Side-chain substitutions in a minibinder against a Pseudomonas DUF3077 domain-containing protein

Target sequence, possibly one domain of the full protein: MREQDAETVADVLELLTLNQEALSACIDELALHLMKTGATELHANIKCALTTLDTNAQGISSAIGLLRGHGSR

Starting binder, 94 residues: SKEEELVEMAEEILEEPSEEINDEAFEIFLEVYGDVEPAQQLKQEFEIFRELEEILEKMDPDSEQAQVLREILKLLANNLNFLAAIIANIFAAA

Computed backbone of the complex, before any changes:
Amino acid sequence: MREQDAETVADVLELLTLNQEALSACIDELALHLMKTGATELHANIKCALTTLDTNAQGISSAIGLLRGHGSR
Amino acid sequence: SKEEELVEMAEEILEEPSEEINDEAFEIFLEVYGDVEPAQQLKQEFEIFRELEEILEKMDPDSEQAQVLREILKLLANNLNFLAAIIANIFAAA
């Protein structure tokens, strides 16, 4: 992969991650409403899954840095 | 119903994280919830994911960049599966 193509792919991945963070924030708000309706087990499962999403997003961000670093750092 | 089938699949996805897209679940997810705004955004994520897979397939599989991209796509697939499963569970409970 050319350095220019790797930077383009990294930019796309970064945008995907930002979109996923926005979705996670919306989900967090909806999960709060589920808690108020008594769906406490579903709420706990969603919060656990959101933690996994955050962990994966951090791994993706670090790996994006590796992709860019090999091209320009 | 397709909604009930999707909820069962979503519960399995949350219990057994995967590094590969669950294509069957995702197709049903889009059929049932495709008109909802969060699902539209996730559909775009899925379509872009498929383009990145095509790029990876054309790369030298032994290159460092291909190895890094492959690992990124595994984490991204896990997140896409989770997001679809979460959205399906939320709307089914509503």

The site is a helical, mostly hydrophobic surface. Binder helix 3 lies along target Leu13, Leu16 and Leu23, while binder helix 4 runs from target Leu67 past Ile60 and Leu53 to Leu42. Amid these nonpolar residues, target Gln20 and Asn56 offer hydrogen bonds.

All structures and effects here are computed, so each verdict reflects a modelled interface and not a measurement. Each trial is built on and compared with the best design so far, called the template.

Trial 1. A10S comes out ahead in the prediction and becomes the template. Binder position 10 is in helix 1, where neither alanine nor serine keeps a steady contact with the target. Binder Gln65 picks up target His70 elsewhere, but the contacts do not really explain the gain.

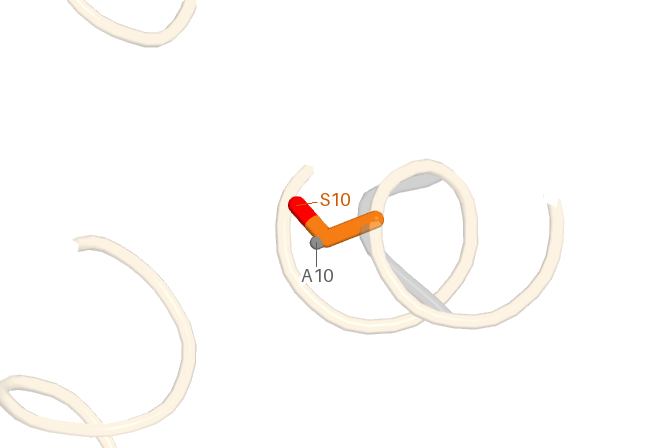
A10S, with the old side chain gray and the new one orange; target residues, blue in close-ups, are too distant to appear here. Dashes in these pictures mark polar contacts in a single prediction; only those that persist from model to model count as bonds in the text.

Trial 2. L76Q/N79D/F82I/I90L has a negative predicted effect and is dropped. In binder helix 4, Asp79 keeps the hydrogen bond to target Asn56 but loses those Asn79 makes to target Gln20 and the Leu53 backbone. Aspartate lacks the amide's donor group, a plausible cause, though the trial does not isolate it. Binder Ile82 and Leu90 retain the old partners, and position 76 stays marginal.

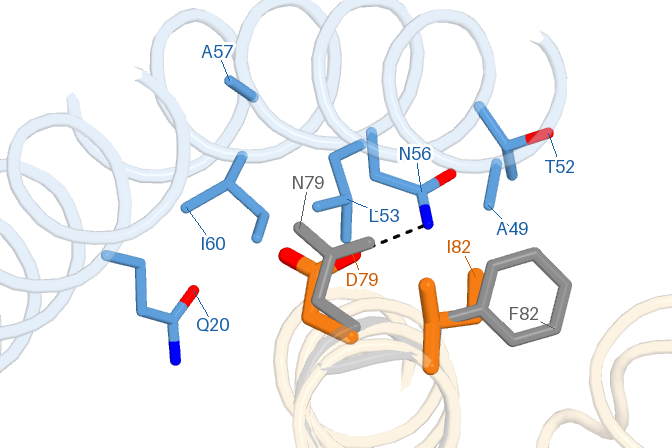
N79D and F82I, with target Gln20, Ala49, Thr52, Leu53 and Asn56.

Trial 3. L52Q/L69D/N78D/I90L comes out behind in the prediction. Binder Gln52 trades target Val9 for Val12, and binder Asp69 settles against target Val9. Both put polar groups on a hydrophobic surface, which may be the cost. Binder Asp78 preserves the hydrogen bond to target Asn56, while binder Leu90 adds target Leu34.

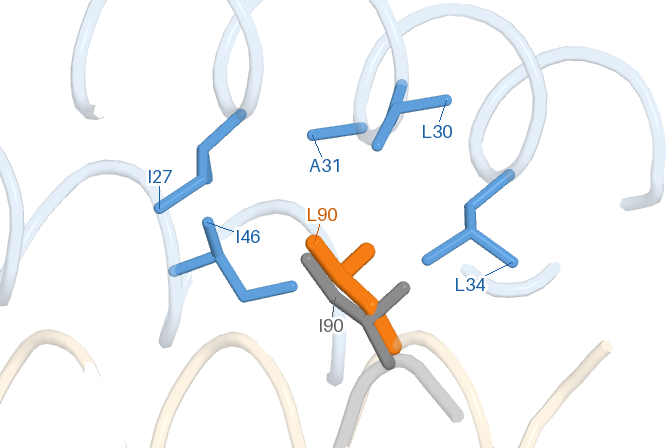
I90L, with target Ile27, Leu30, Leu34 and Ile46.

Trial 4. V36T/Q65K/V68A/F82L is predicted to be helpful, and all four substitutions enter the template. Binder Gln65 hydrogen-bonds to the backbone of target Met1, whereas Lys65 bonds to that of target Leu67 and also rests against the residue. Lysine's long stem and terminal amine suit this double role. Binder Ala68 gives up target Ala63, binder Leu82 gives up target Ala49, and binder loop position 36 has no lasting contact either way. The credit belongs to the set.

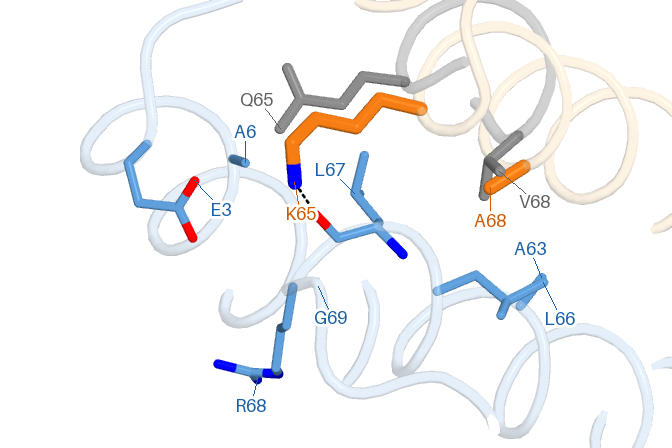
Q65K and V68A, with target Glu3, Ala63, Leu66 and Leu67.

Trial 5. I48W is predicted to be harmless but no help, so the template stays. In binder helix 3, tryptophan covers target Val12 and Leu16 just as isoleucine does. The position seems to have room for a large ring, although the ring finds no new partner.

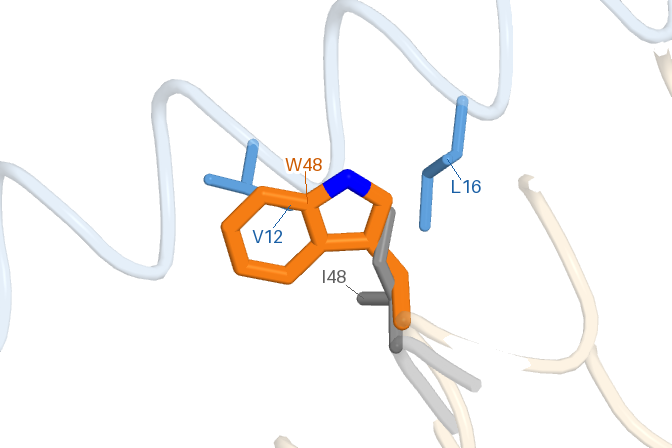
I48W beside target Val12 and Leu16.

Trial 6. L83D comes out level in the prediction and is not kept. Binder Leu83 sits against target Gln20, Leu23 and Leu53. Aspartate loses Leu53 and forms a hydrogen bond to Gln20, while binder Glu45 and Asn79 lose theirs to that same residue. The new bond may offset those losses, which would explain why a charge is tolerated here.

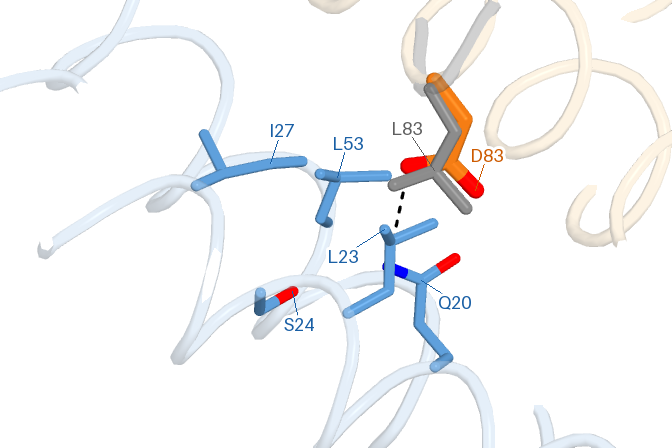
L83D, with target Gln20, Leu23 and Leu53.

Trial 7. L52I has a neutral predicted effect, and the template is unchanged. Both isomers contact target Val9 and Leu13 from binder helix 3. Moving the branch point without adding size apparently makes little difference to this patch.

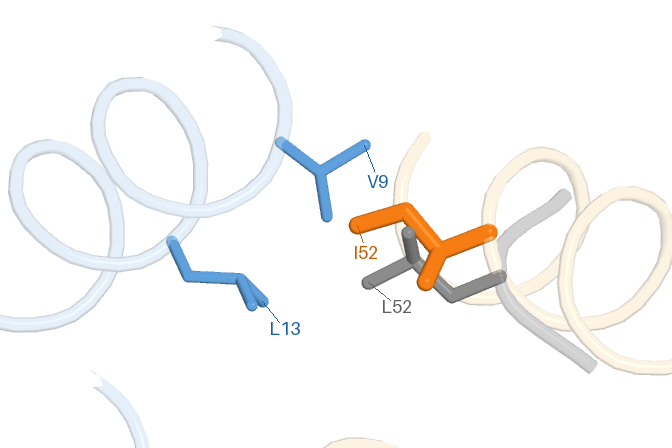
L52I beside target Val9 and Leu13.

Trial 8. For L52Y the predicted effect is positive, and tyrosine is carried forward. Binder Tyr52 holds on to target Val9 and Leu13 and extends to Val12. The likely benefit is a broad ring covering more of this hydrophobic patch. Binder Leu42 also gains target Leu23, but that happens with the neutral I48W and L52I too, so it is a weaker explanation.

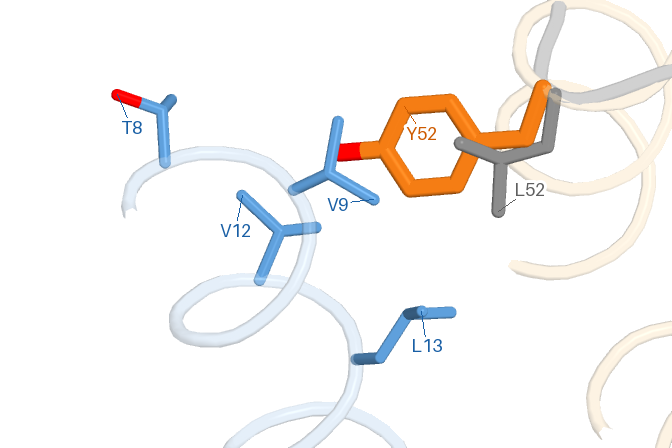
L52Y, with target Thr8, Val9, Val12 and Leu13.

Trial 9. L80A is predicted to be harmful. Binder position 80 only grazes target Gln20 with either side chain, so its direct contacts do not account for the result. Binder Leu76 loses target Leu16 as other contacts form, hinting that binder Leu80 may help position the helices.

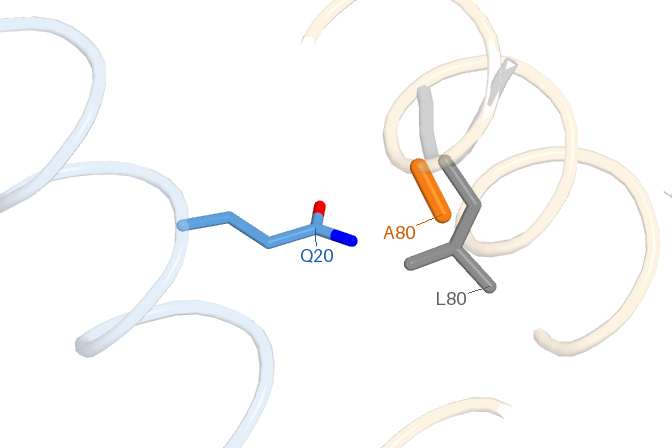
L80A near target Gln20.

Trial 10. K65V/A68M/I72V/N78Y comes out far behind in the prediction. In the template, binder Lys65 and Ala68 meet target Leu67, binder Ile72 fits among target Leu13, Ala63 and Ile64, and binder Asn78 is peripheral. The variant cannot be placed reliably on the target, so there are no new contacts to interpret and no single substitution to blame.

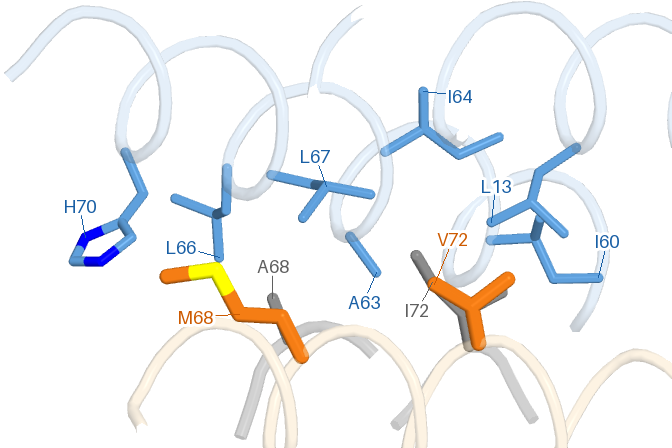
I72V and A68M, with target Leu13, Ala63, Ile64, Leu66 and Leu67.

Trial 11. The predicted effect of L76Y is negative. Binder Tyr76 keeps leucine's contact with target Leu16 and reaches Gln20, but binder Glu45 loses its own contact with target Leu16. The ring may crowd this region. A new salt bridge from binder Lys65 to target Glu3 does not rescue the design.

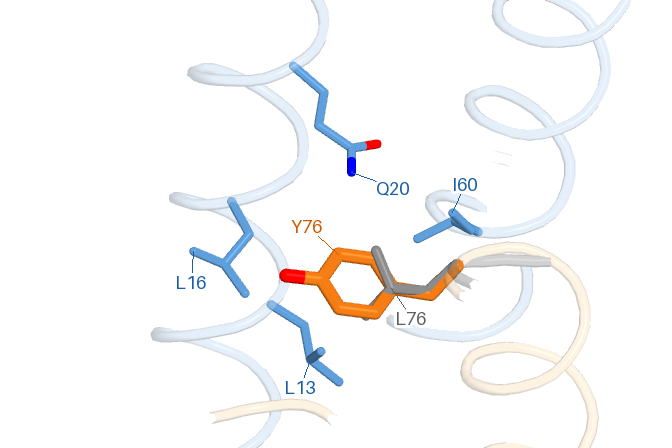
L76Y, with target Leu13, Leu16, Gln20 and Ile60.

Trial 12. Q41M/I48L/I72N/A93Y is predicted to be very harmful. Binder Asn72 loses target Ile64 and brings an amide into a nonpolar pocket, while binder Met41 cannot make glutamine's hydrogen bond to the target Asn19 backbone. Either could contribute. Binder Leu48 keeps the same partners, and binder Tyr93 gains packing around target Leu34 and Leu42 plus a hydrogen bond to Thr37, evidently not enough to compensate.

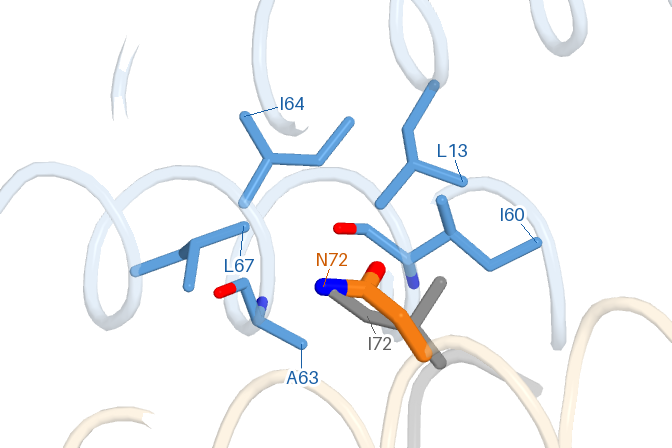
I72N among target Leu13, Ile60, Ala63, Ile64 and Leu67.

Trial 13. I72M has a strongly negative predicted effect. Methionine retains target Leu13, Ala63 and Ile64 and even adds Ile60 and Leu67, although binder Leu76 slips off target Leu16. Touching more residues need not mean fitting better. This pocket probably prefers the compact, branched shape of isoleucine to a longer, flexible chain.

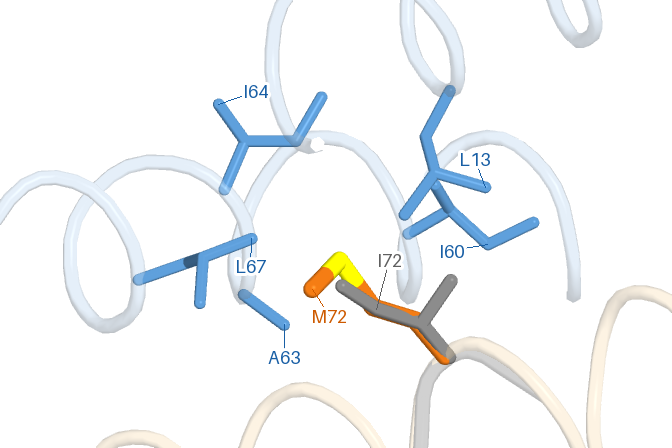
I72M among target Leu13, Ile60, Ala63, Ile64 and Leu67.

Trial 14. I48T ties with the template in the prediction and is not adopted. Binder Thr48 stays on target Leu16 but no longer reaches Val12. Together with I48W, this suggests a forgiving position that accepts both more bulk and some polarity.

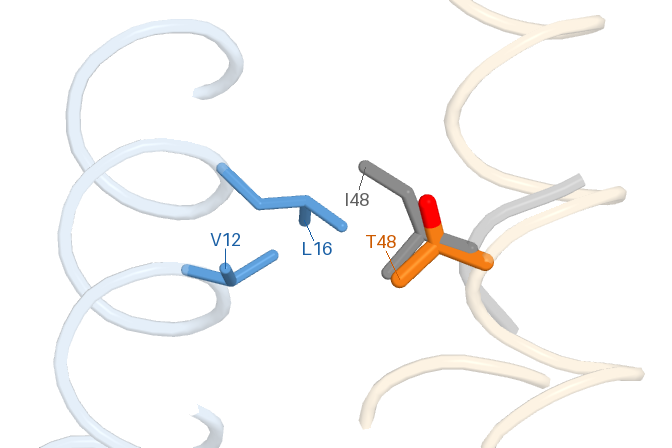
I48T beside target Val12 and Leu16.

Trial 15. L42V/L69F/L75A/L83F falls far behind in the prediction. The shortened side chains give up packing: binder Val42 hardly reaches target Leu23, and binder Ala75 loses target Gly59. The enlarged ones add some, with binder Phe69 on target Met1, Val9 and Leu67, and binder Phe83 extending to target Ile27. Redistributing bulk this way may spoil how the helices seat, but the individual effects cannot be separated.

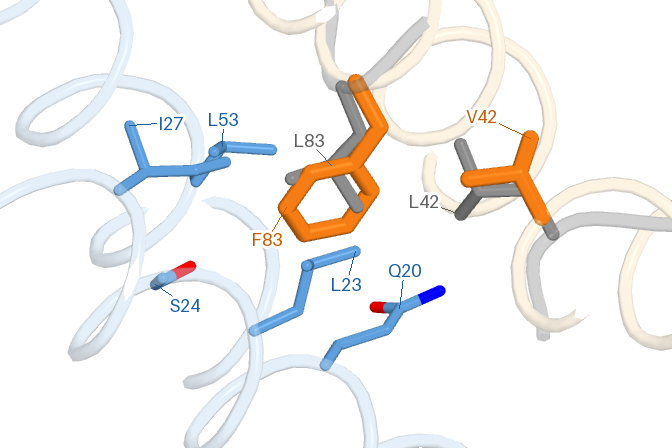
L83F and L42V, with target Gln20, Leu23, Ile27 and Leu53.

Trial 16. With L83V, the predicted effect is negative. Valine keeps target Leu23 and Leu53 but falls short of Gln20, and binder Gln41 and Leu42 lose target Asn19 and Leu23, respectively. Since aspartate is tolerated here and does engage target Gln20, reaching that residue may matter more than hydrophobicity alone.

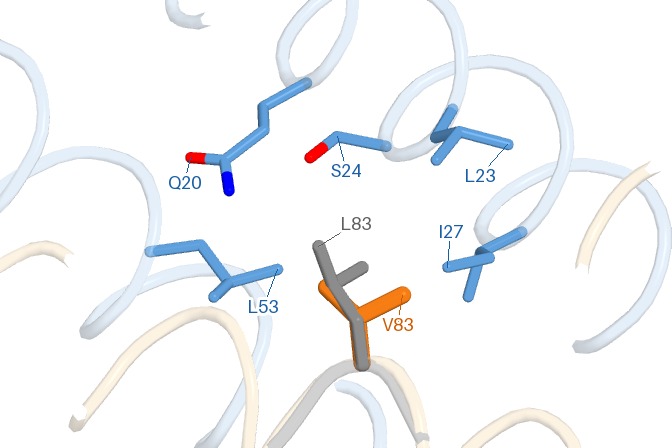
L83V, with target Gln20, Leu23 and Leu53.

Trial 17. Q41H/E45W/I55M/L83Q is predicted to be very harmful. Binder His41 loses the hold on target Asn19, and binder Trp45 keeps target Leu16 but forfeits the hydrogen bond to Gln20. Binder Gln83 retains leucine's partners and bonds to target Gln20 itself, while binder Met55 gains target Met1 and Val9. Losing the polar anchors of binder helix 3 is a reasonable, unproven explanation.

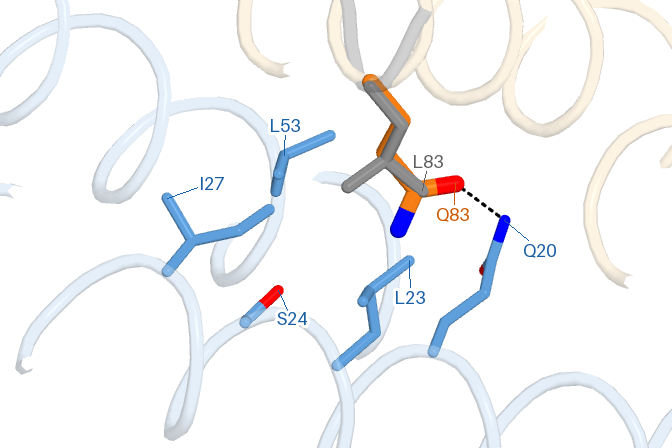
L83Q, with target Gln20, Leu23 and Leu53.

Trial 18. K65V comes out behind in the prediction. Binder Val65 touches target Met1 and His70 in place of Leu67, and its side chain cannot hydrogen-bond to the backbone there. This supports the idea that lysine's reach and amine help secure this end of binder helix 4.

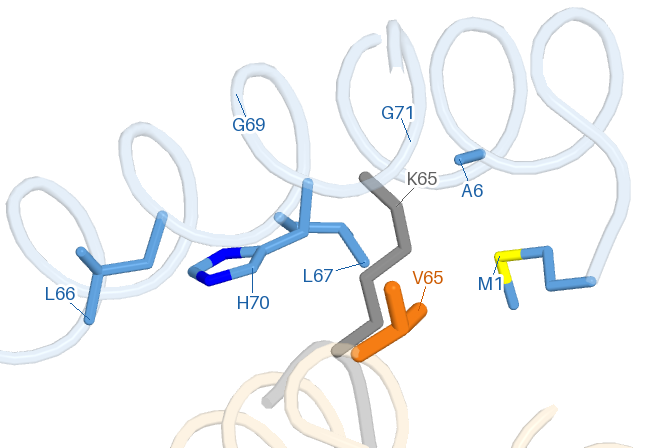
K65V, with target Met1, Leu67 and His70.

Trial 19. E45V/L76S/N79I/L82Y has a strongly negative predicted effect, and the template stands. No trustworthy arrangement of the complex emerges, so only the old contacts offer clues. Binder Glu45 and Asn79 both hydrogen-bond to target Gln20, and the latter also to target Asn56, which valine and isoleucine side chains cannot do. Packing on target Leu16, Thr52 and Leu53 from binder positions 76 and 82 may suffer too.

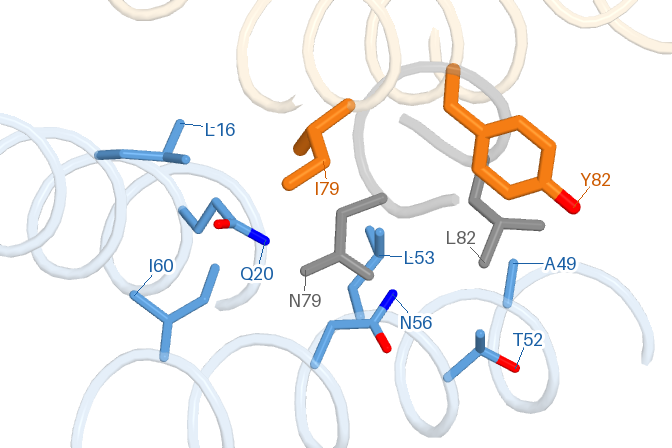
N79I and L82Y, with target Gln20, Thr52, Leu53 and Asn56.

The best design is the template from trial 8, which carries A10S/V36T/L52Y/Q65K/V68A/F82L. It comes out far ahead of the start in the prediction, with a confidently modelled interface.

Final binder: SKEEELVEMSEEILEEPSEEINDEAFEIFLEVYGDTEPAQQLKQEFEIFREYEEILEKMDPDSEKAQALREILKLLANNLNLLAAIIANIFAAA

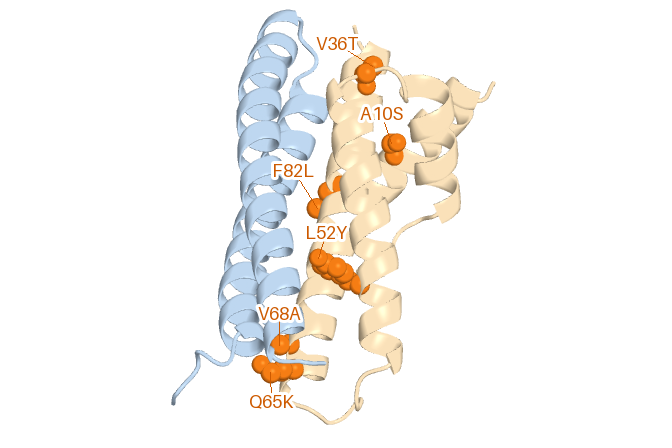
The final complex, with the target pale blue, the binder pale orange and side chains that differ from the start as orange spheres.

For this target, the predictions favor a closely fitted hydrophobic stripe along binder helix 4: Ile72, Leu75, Leu76, Leu82, Leu83, Ile86 and Ile90, though not all are tested individually. Binder Ile72, against target Leu13, Ala63 and Ile64, looks the most demanding about shape. They also favor tyrosine at binder position 52, spanning target Val9, Val12 and Leu13, and lysine at binder position 65, reaching the backbone of target Leu67.

The polar part of the site appears to need hydrogen-bonding partners, supplied by binder Gln41, Glu45 and Asn79 for target Asn19, Gln20 and Asn56, although that evidence comes from combined substitutions. Binder position 48 is permissive, and position 83 accepts leucine or aspartate. In the binder, the predictions argue against methionine at 72, tyrosine at 76, valine at 65 or 83, and trimming Leu80 to alanine. More tentatively, they discourage polar side chains facing target Val9 and Leu13.